# Design review: a nanobody against a bacterial DUF7793 protein

Target, a bacterial DUF7793 domain-containing protein: MENEQTSRVAKLWLGDDGIVRIIHVLGAEVTLEDAQETMAGYLKINQGKRRPLFIDTKTMKSMSRETRQYYAGAEAAKVASAAAIIIGTPVSRVLGNFYLGLSNPHLPSRLFSSGDEALEWLKGYLE

Starting nanobody (VHH), numbered sequentially along the chain: QVQLVESGGGLVQAGGSLRLSCAASGFTVSTNAMWWYRQAPGKEREWVAAIMSRGSKTWYADSVKGRFTISRDNAKNTVYLQMNSLKPEDTAVYYCNVLLPRSSGLAEYYWGQGTQVTVSA

All structures and outcomes here are computed, and none has been checked by experiment.

## Candidate 1

The mutations S104->N and G105->S, both in the binder's CDR3, give a large predicted loss against the starting design, which serves as the reference. In the reference, the backbone of S104 hydrogen-bonds to target R65, and G105 forms a backbone-to-backbone hydrogen bond with target E66. N104 finds no stable partner, and S105 only grazes target Q69.

The effect spreads: binder W35 loses its hydrogen bond to target Q36, and binder W59 and L99 come away from target K44 and L32, respectively. Since the original CDR3 bonds use the backbone, a change in loop shape is a plausible cause. Neither mutation is kept.

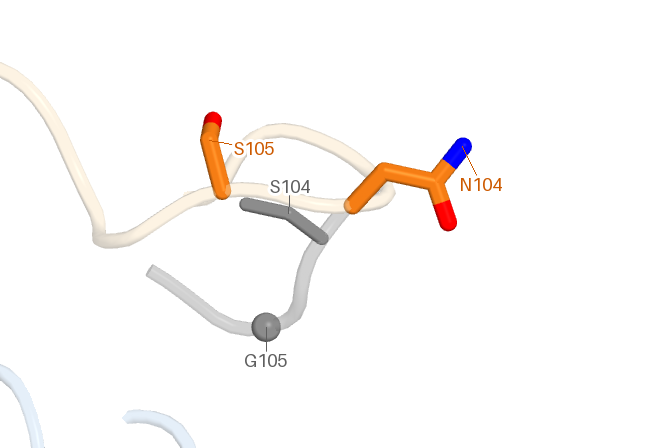
S104->N and G105->S, with the old binder overlaid on the new pose, old side chains gray and new ones orange; target residues, blue in these close-ups, are too distant to appear. Each close-up shows one of several predicted models, with close polar atoms joined by dashes; the discussion ignores those that don't recur across predictions.

## Candidate 2

With T31->R in CDR1 and R54->N in CDR2, the candidate ranks far worse. Both original residues sit at the edge of the interface, just brushing target E33, and the mutant has no reliable docked position. Removing a positive charge near that glutamate could be costly, as could crowding CDR1 with arginine, but such light contacts do not explain so large a drop. The reference stands.

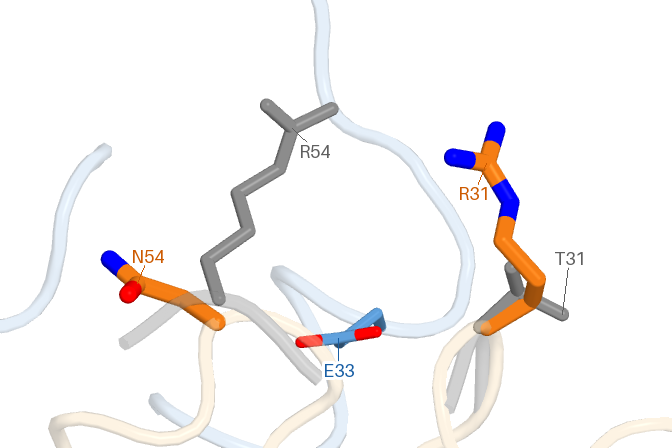
T31->R and R54->N near target E33, overlaid on the reference pose.

## Candidate 3

The CDR3 pair L99->N and P101->Q is predicted to diminish binding sharply. Binder L99 rests against target L32, Q36 and Y70, a largely nonpolar patch between helices, while P101 lies lightly against target L32 and E66. The mutant cannot be placed with confidence. Asparagine is probably a poor match for that patch, and replacing proline may also loosen the loop. Both mutations are dropped.

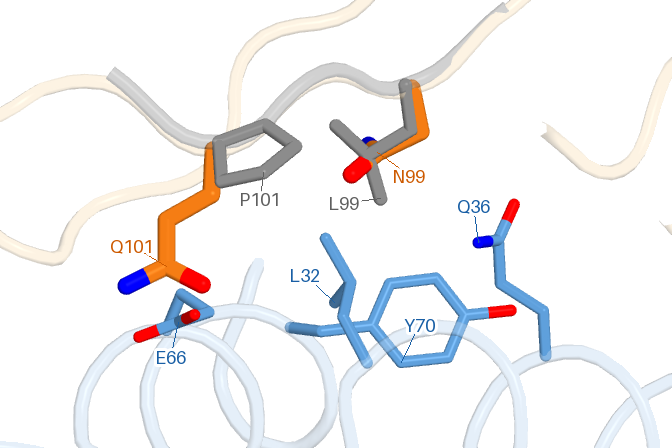
L99->N and P101->Q with target L32, Q36, E66 and Y70, overlaid on the reference pose.

## Candidate 4

Combining T31->R in CDR1 with P101->I in CDR3 makes the modelled interface deteriorate severely. Binder T31 only skims target E33, as P101 does target L32 and E66, yet no convincing complex forms once they are replaced. Each position has now figured in another large loss, but never alone. They may help shape their loops, which contacts would not reveal. The reference is unchanged.

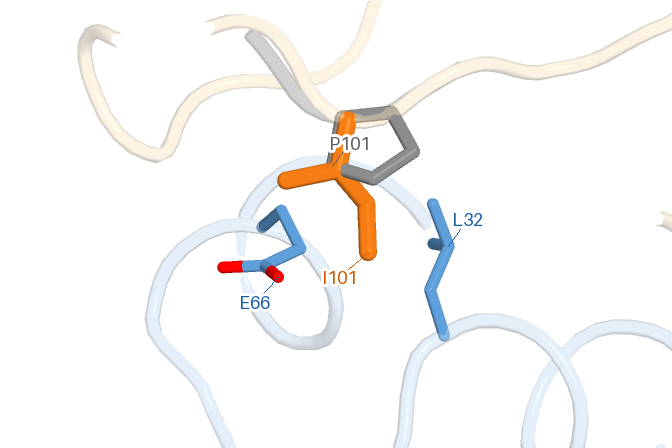
P101->I beside target L32 and E66, overlaid on the reference pose.

## Candidate 5

T31->Y in CDR1 together with G105->Q in CDR3 is expected to hurt badly. The reference has a faint contact from binder T31 to target E33 and a backbone bond from binder G105 to target E66, whereas the mutant's placement is uncertain. Both mutations add bulk, and glutamine also restricts the backbone angles open to glycine. Either could be responsible, and neither is retained.

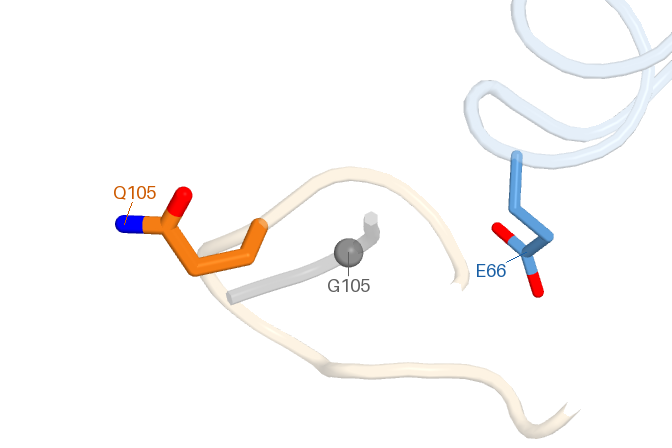
G105->Q beside target E66, overlaid on the reference pose.

## Candidate 6

The neighboring CDR3 mutations G105->A and L106->R bring a large predicted loss. Originally, binder G105 bonds to the backbone of target E66 and L106 leans on target Q69; afterward, the model settles on no dependable arrangement. Arginine introduces a positive charge in the vicinity of target R65, which may be unfavorable, though the added methyl group at binder position 105 could also disturb the loop. The reference stays.

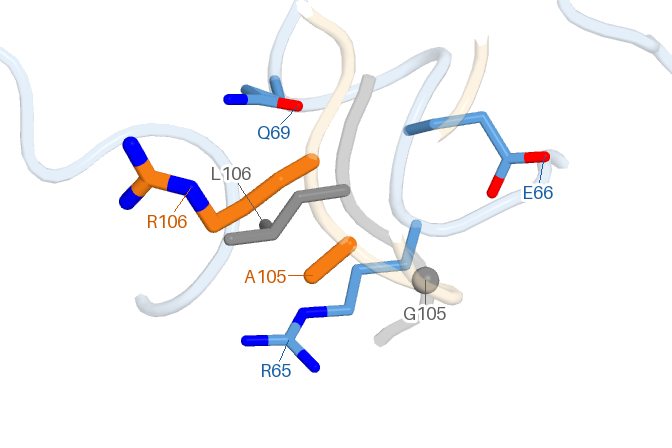
G105->A and L106->R with target R65, E66 and Q69, overlaid on the reference pose.

## Candidate 7

With K57->R in CDR2 and Y109->H in CDR3, the modelled interface improves. Binder R57 does what the lysine did, hydrogen-bonding to the backbone of target T6 on a strand and forming a salt bridge with target E37 on a helix. Arginine's broad guanidinium group is well suited to reaching both partners.

The smaller H109 keeps the tyrosine's contact with target E75 but gives up target Y70, and binder W59 stops touching target K44. No new contact accounts for the gain, and neither mutation can be credited alone. Both carry forward into the new reference.

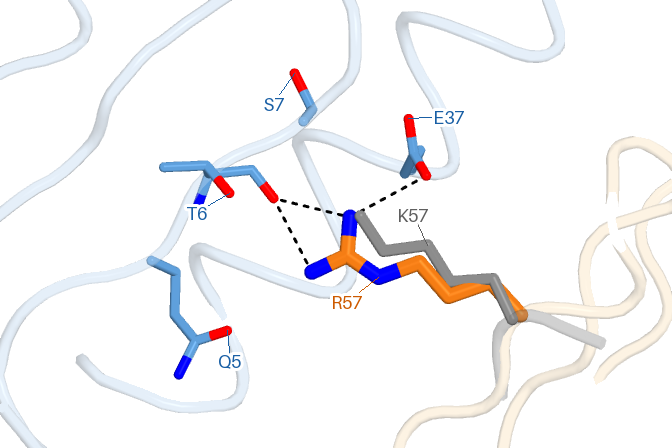
K57->R with target Q5, T6, S7 and E37.

## Candidate 8

R57->H in CDR2, paired with S104->Q in CDR3, ranks far below the new reference. Binder R57 links target T6 and E37, while S104 by now makes only marginal contact with target R65. No trustworthy complex is predicted for the mutant. Histidine is shorter and mostly neutral, so it is unlikely to preserve the salt bridge, but the cause could equally be the longer side chain in CDR3. Both are set aside.

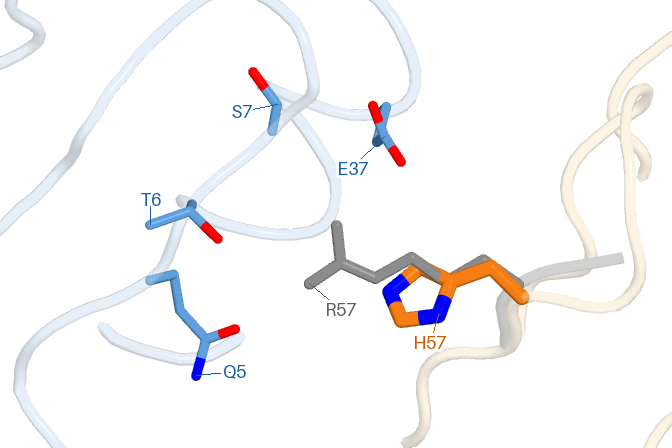
R57->H with target Q5, T6, S7 and E37, overlaid on the reference pose.

## Candidate 9

The mutations N32->R in CDR1 and S104->T in CDR3 are predicted to diminish binding greatly. Binder N32 and S104 are peripheral, just reaching target E33 and R65, respectively, and the mutant does not dock convincingly. The contacts offer little explanation. As with the candidates carrying binder R31, adding arginine near the acidic target E33 is no guarantee of a salt bridge. The reference holds.

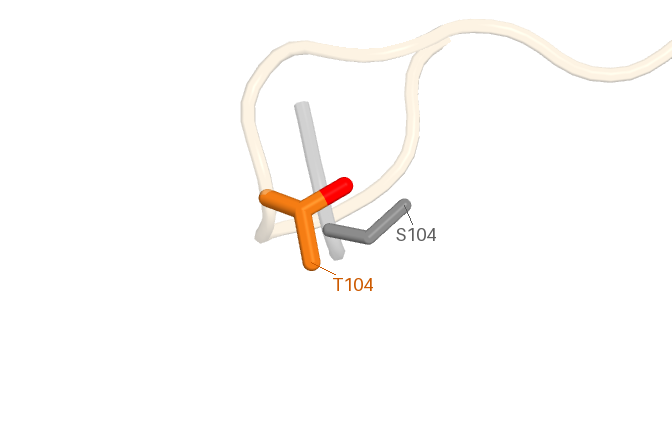
S104->T, with no target residue near enough to be drawn.

## Candidate 10

Exchanging aromatics through W35->Y in CDR1 and W59->F in CDR2 gives a predicted loss. Binder W35 hydrogen-bonds to target Q36 and lies against Q36 and A40, whereas Y35 touches target L43 and hydrogen-bonds to target Y70. Binder W59 covers target E37 and A40, while F59 shifts to target A40 and G41.

Nearby, binder M52 moves from target E33 to A40, and binder R54 comes to rest on E33. Binder S53 loses its backbone bond to target E33, and binder L99 leaves target L32. The smaller rings appear to reseat the nanobody less favorably along the helix. Both tryptophans stay.

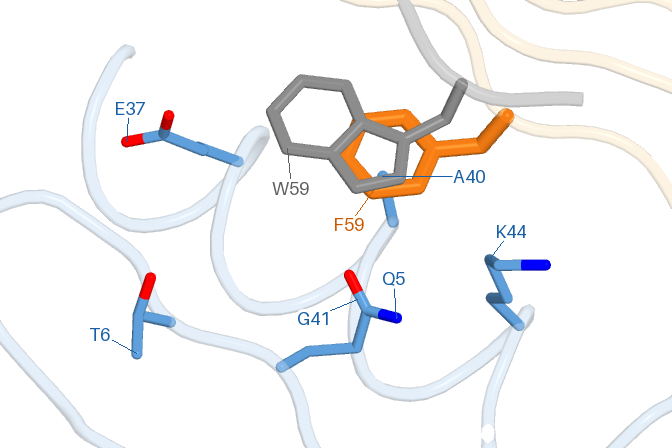
W59->F with target Q5, T6, E37, A40, G41 and K44.

## Candidate 11

L99->P and L106->Y, both in CDR3, are expected to hurt severely. The binder leucines contact target L32, Q36 and Y70 from position 99 and target Q69 from position 106. Without them, the binding mode is unresolved. Proline has less reach than leucine and no backbone NH, so it may both underfill the patch and distort the base of the loop. Tyrosine's share cannot be separated, and both mutations are discarded.

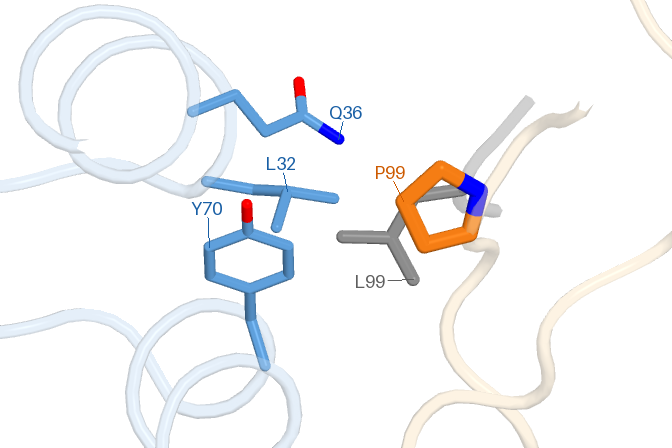
L99->P with target L32, Q36 and Y70.

## Candidate 12

S53->P in CDR2 and L99->F in CDR3 are predicted to boost binding. Binder F99 keeps the leucine's contacts with target L32 and Y70 and reaches Q69 in place of Q36. A larger hydrophobic side chain plausibly fills this patch better, consistent with the losses involving asparagine and proline here.

Binder P53 trades the serine's hydrogen bonds to target E33 for close packing, and neighboring R54 gains a salt bridge with that glutamate. Proline may hold CDR2 in a shape that presents the arginine well. Binder A107 takes over from L106 in packing against target Q69, while binder W35 loses its hydrogen bond to target Q36 and binder M52 leaves target E33. The gain belongs to the pair, and this candidate becomes the reference.

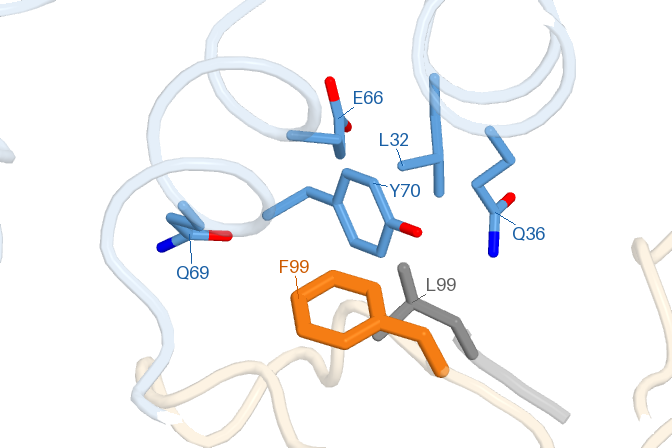
L99->F with target L32, Q36, E66, Q69 and Y70.

## Candidate 13

With R57->S in CDR2 and G105->P in CDR3, the ranking is essentially unchanged. Binder S57 gives up the bond to target T6 and the salt bridge to target E37, which it now only grazes. Binder G105 had been bonding through its backbone to target Q69, but P105 has no lasting contact. Binder W35 regains its hydrogen bond to target Q36, binder W59 packs against target Q5 instead of hydrogen-bonding to it, and binder D62 detaches from target Q47.

Neither the salt bridge nor the glycine seems indispensable in this background, which cautions against blaming earlier losses on those positions alone. The reference is retained.

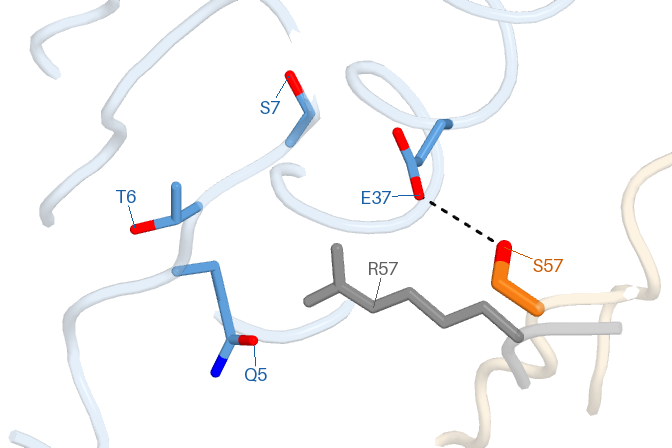
R57->S with target Q5, T6, S7 and E37.

## Candidate 14

The CDR2 mutations P53->H and W59->L rank far worse. In the reference, binder P53 sits against target E33, and W59 hydrogen-bonds to target Q5 while spanning target E37, A40 and K44. The mutant yields no credible docking. Leucine lacks both the broad face and the NH donor of tryptophan, a likely cost, and histidine may also reshape the loop. Neither is adopted.

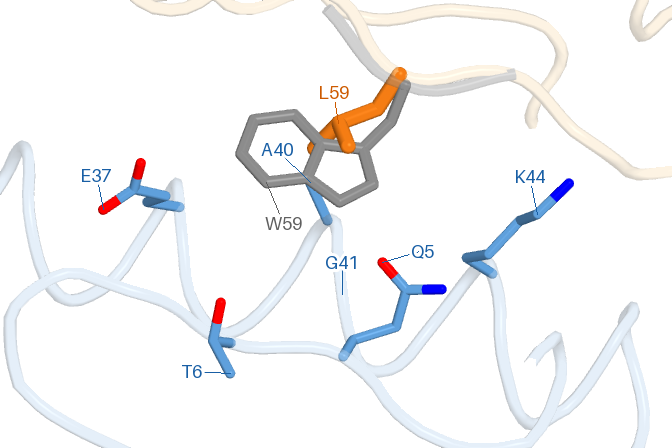
W59->L with target Q5, T6, E37, A40, G41 and K44, overlaid on the reference pose.

## Candidate 15

With A33->L in CDR1 and W59->R in CDR2, the modelled interface deteriorates sharply. The nanobody also moves to a different site, near the target's C-terminus. Binder A33 had nestled against target Q36, but L33 meets target W121, G124 and Y125. Binder R59 abandons the tryptophan's partners, target Q5, E37, A40 and K44, to lie against target L126 and bond to its backbone. Extra bulk in CDR1 and the loss of the flat ring may each spoil the original fit. The reference remains.

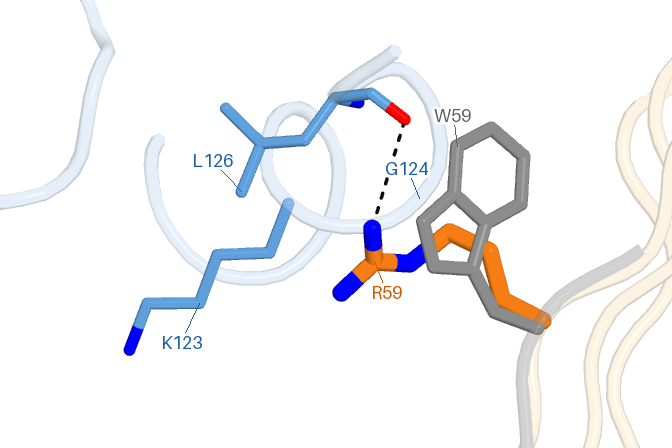
A view of W59->R with target K123, G124 and L126, the old binder overlaid on the new pose.

## The best design

Candidate 12 is the best overall, carrying S53->P, K57->R, L99->F and Y109->H. It ranks far better than the start, and its interface is predicted with confidence.

Final sequence: QVQLVESGGGLVQAGGSLRLSCAASGFTVSTNAMWWYRQAPGKEREWVAAIMPRGSRTWYADSVKGRFTISRDNAKNTVYLQMNSLKPEDTAVYYCNVFLPRSSGLAEHYWGQGTQVTVSA

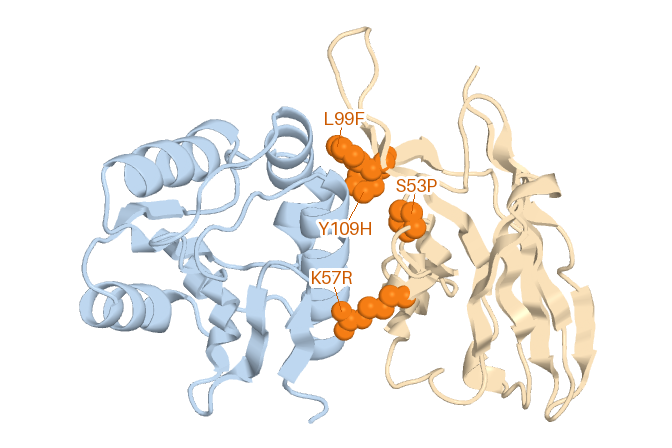
The whole final complex, with the target pale blue, the binder pale orange and the side chains that differ from the start as orange spheres.

## What this target wants from a binder

The predictions favor broad aromatic coverage of the target helix running from L32 to K44. In the best design, binder W35 covers target Q36, M39, A40 and L43, binder W59 covers target E37, A40 and K44, and framework W47 lies against target L43 and K44. A large hydrophobic residue at binder position 99, with phenylalanine the best seen, suits target L32, Q69 and Y70. Binder H109 adjoins it on target Y70 and E75.

Complementary charges surround this core. Binder R54, next to P53, pairs with target E33 and D34, while framework R45 and D62 pair with target E75 and K44, respectively. Binder R57 bridges target T6 and E37, though it appears replaceable.

The predictions disfavor replacing binder W35 or W59, putting asparagine or proline at position 99, and enlarging binder residues 31 to 33. Changes at binder positions 101, 104 and 106 also accompany large losses, even where contacts are light. Every mutation was made as part of a pair, so these preferences are inferences about combinations.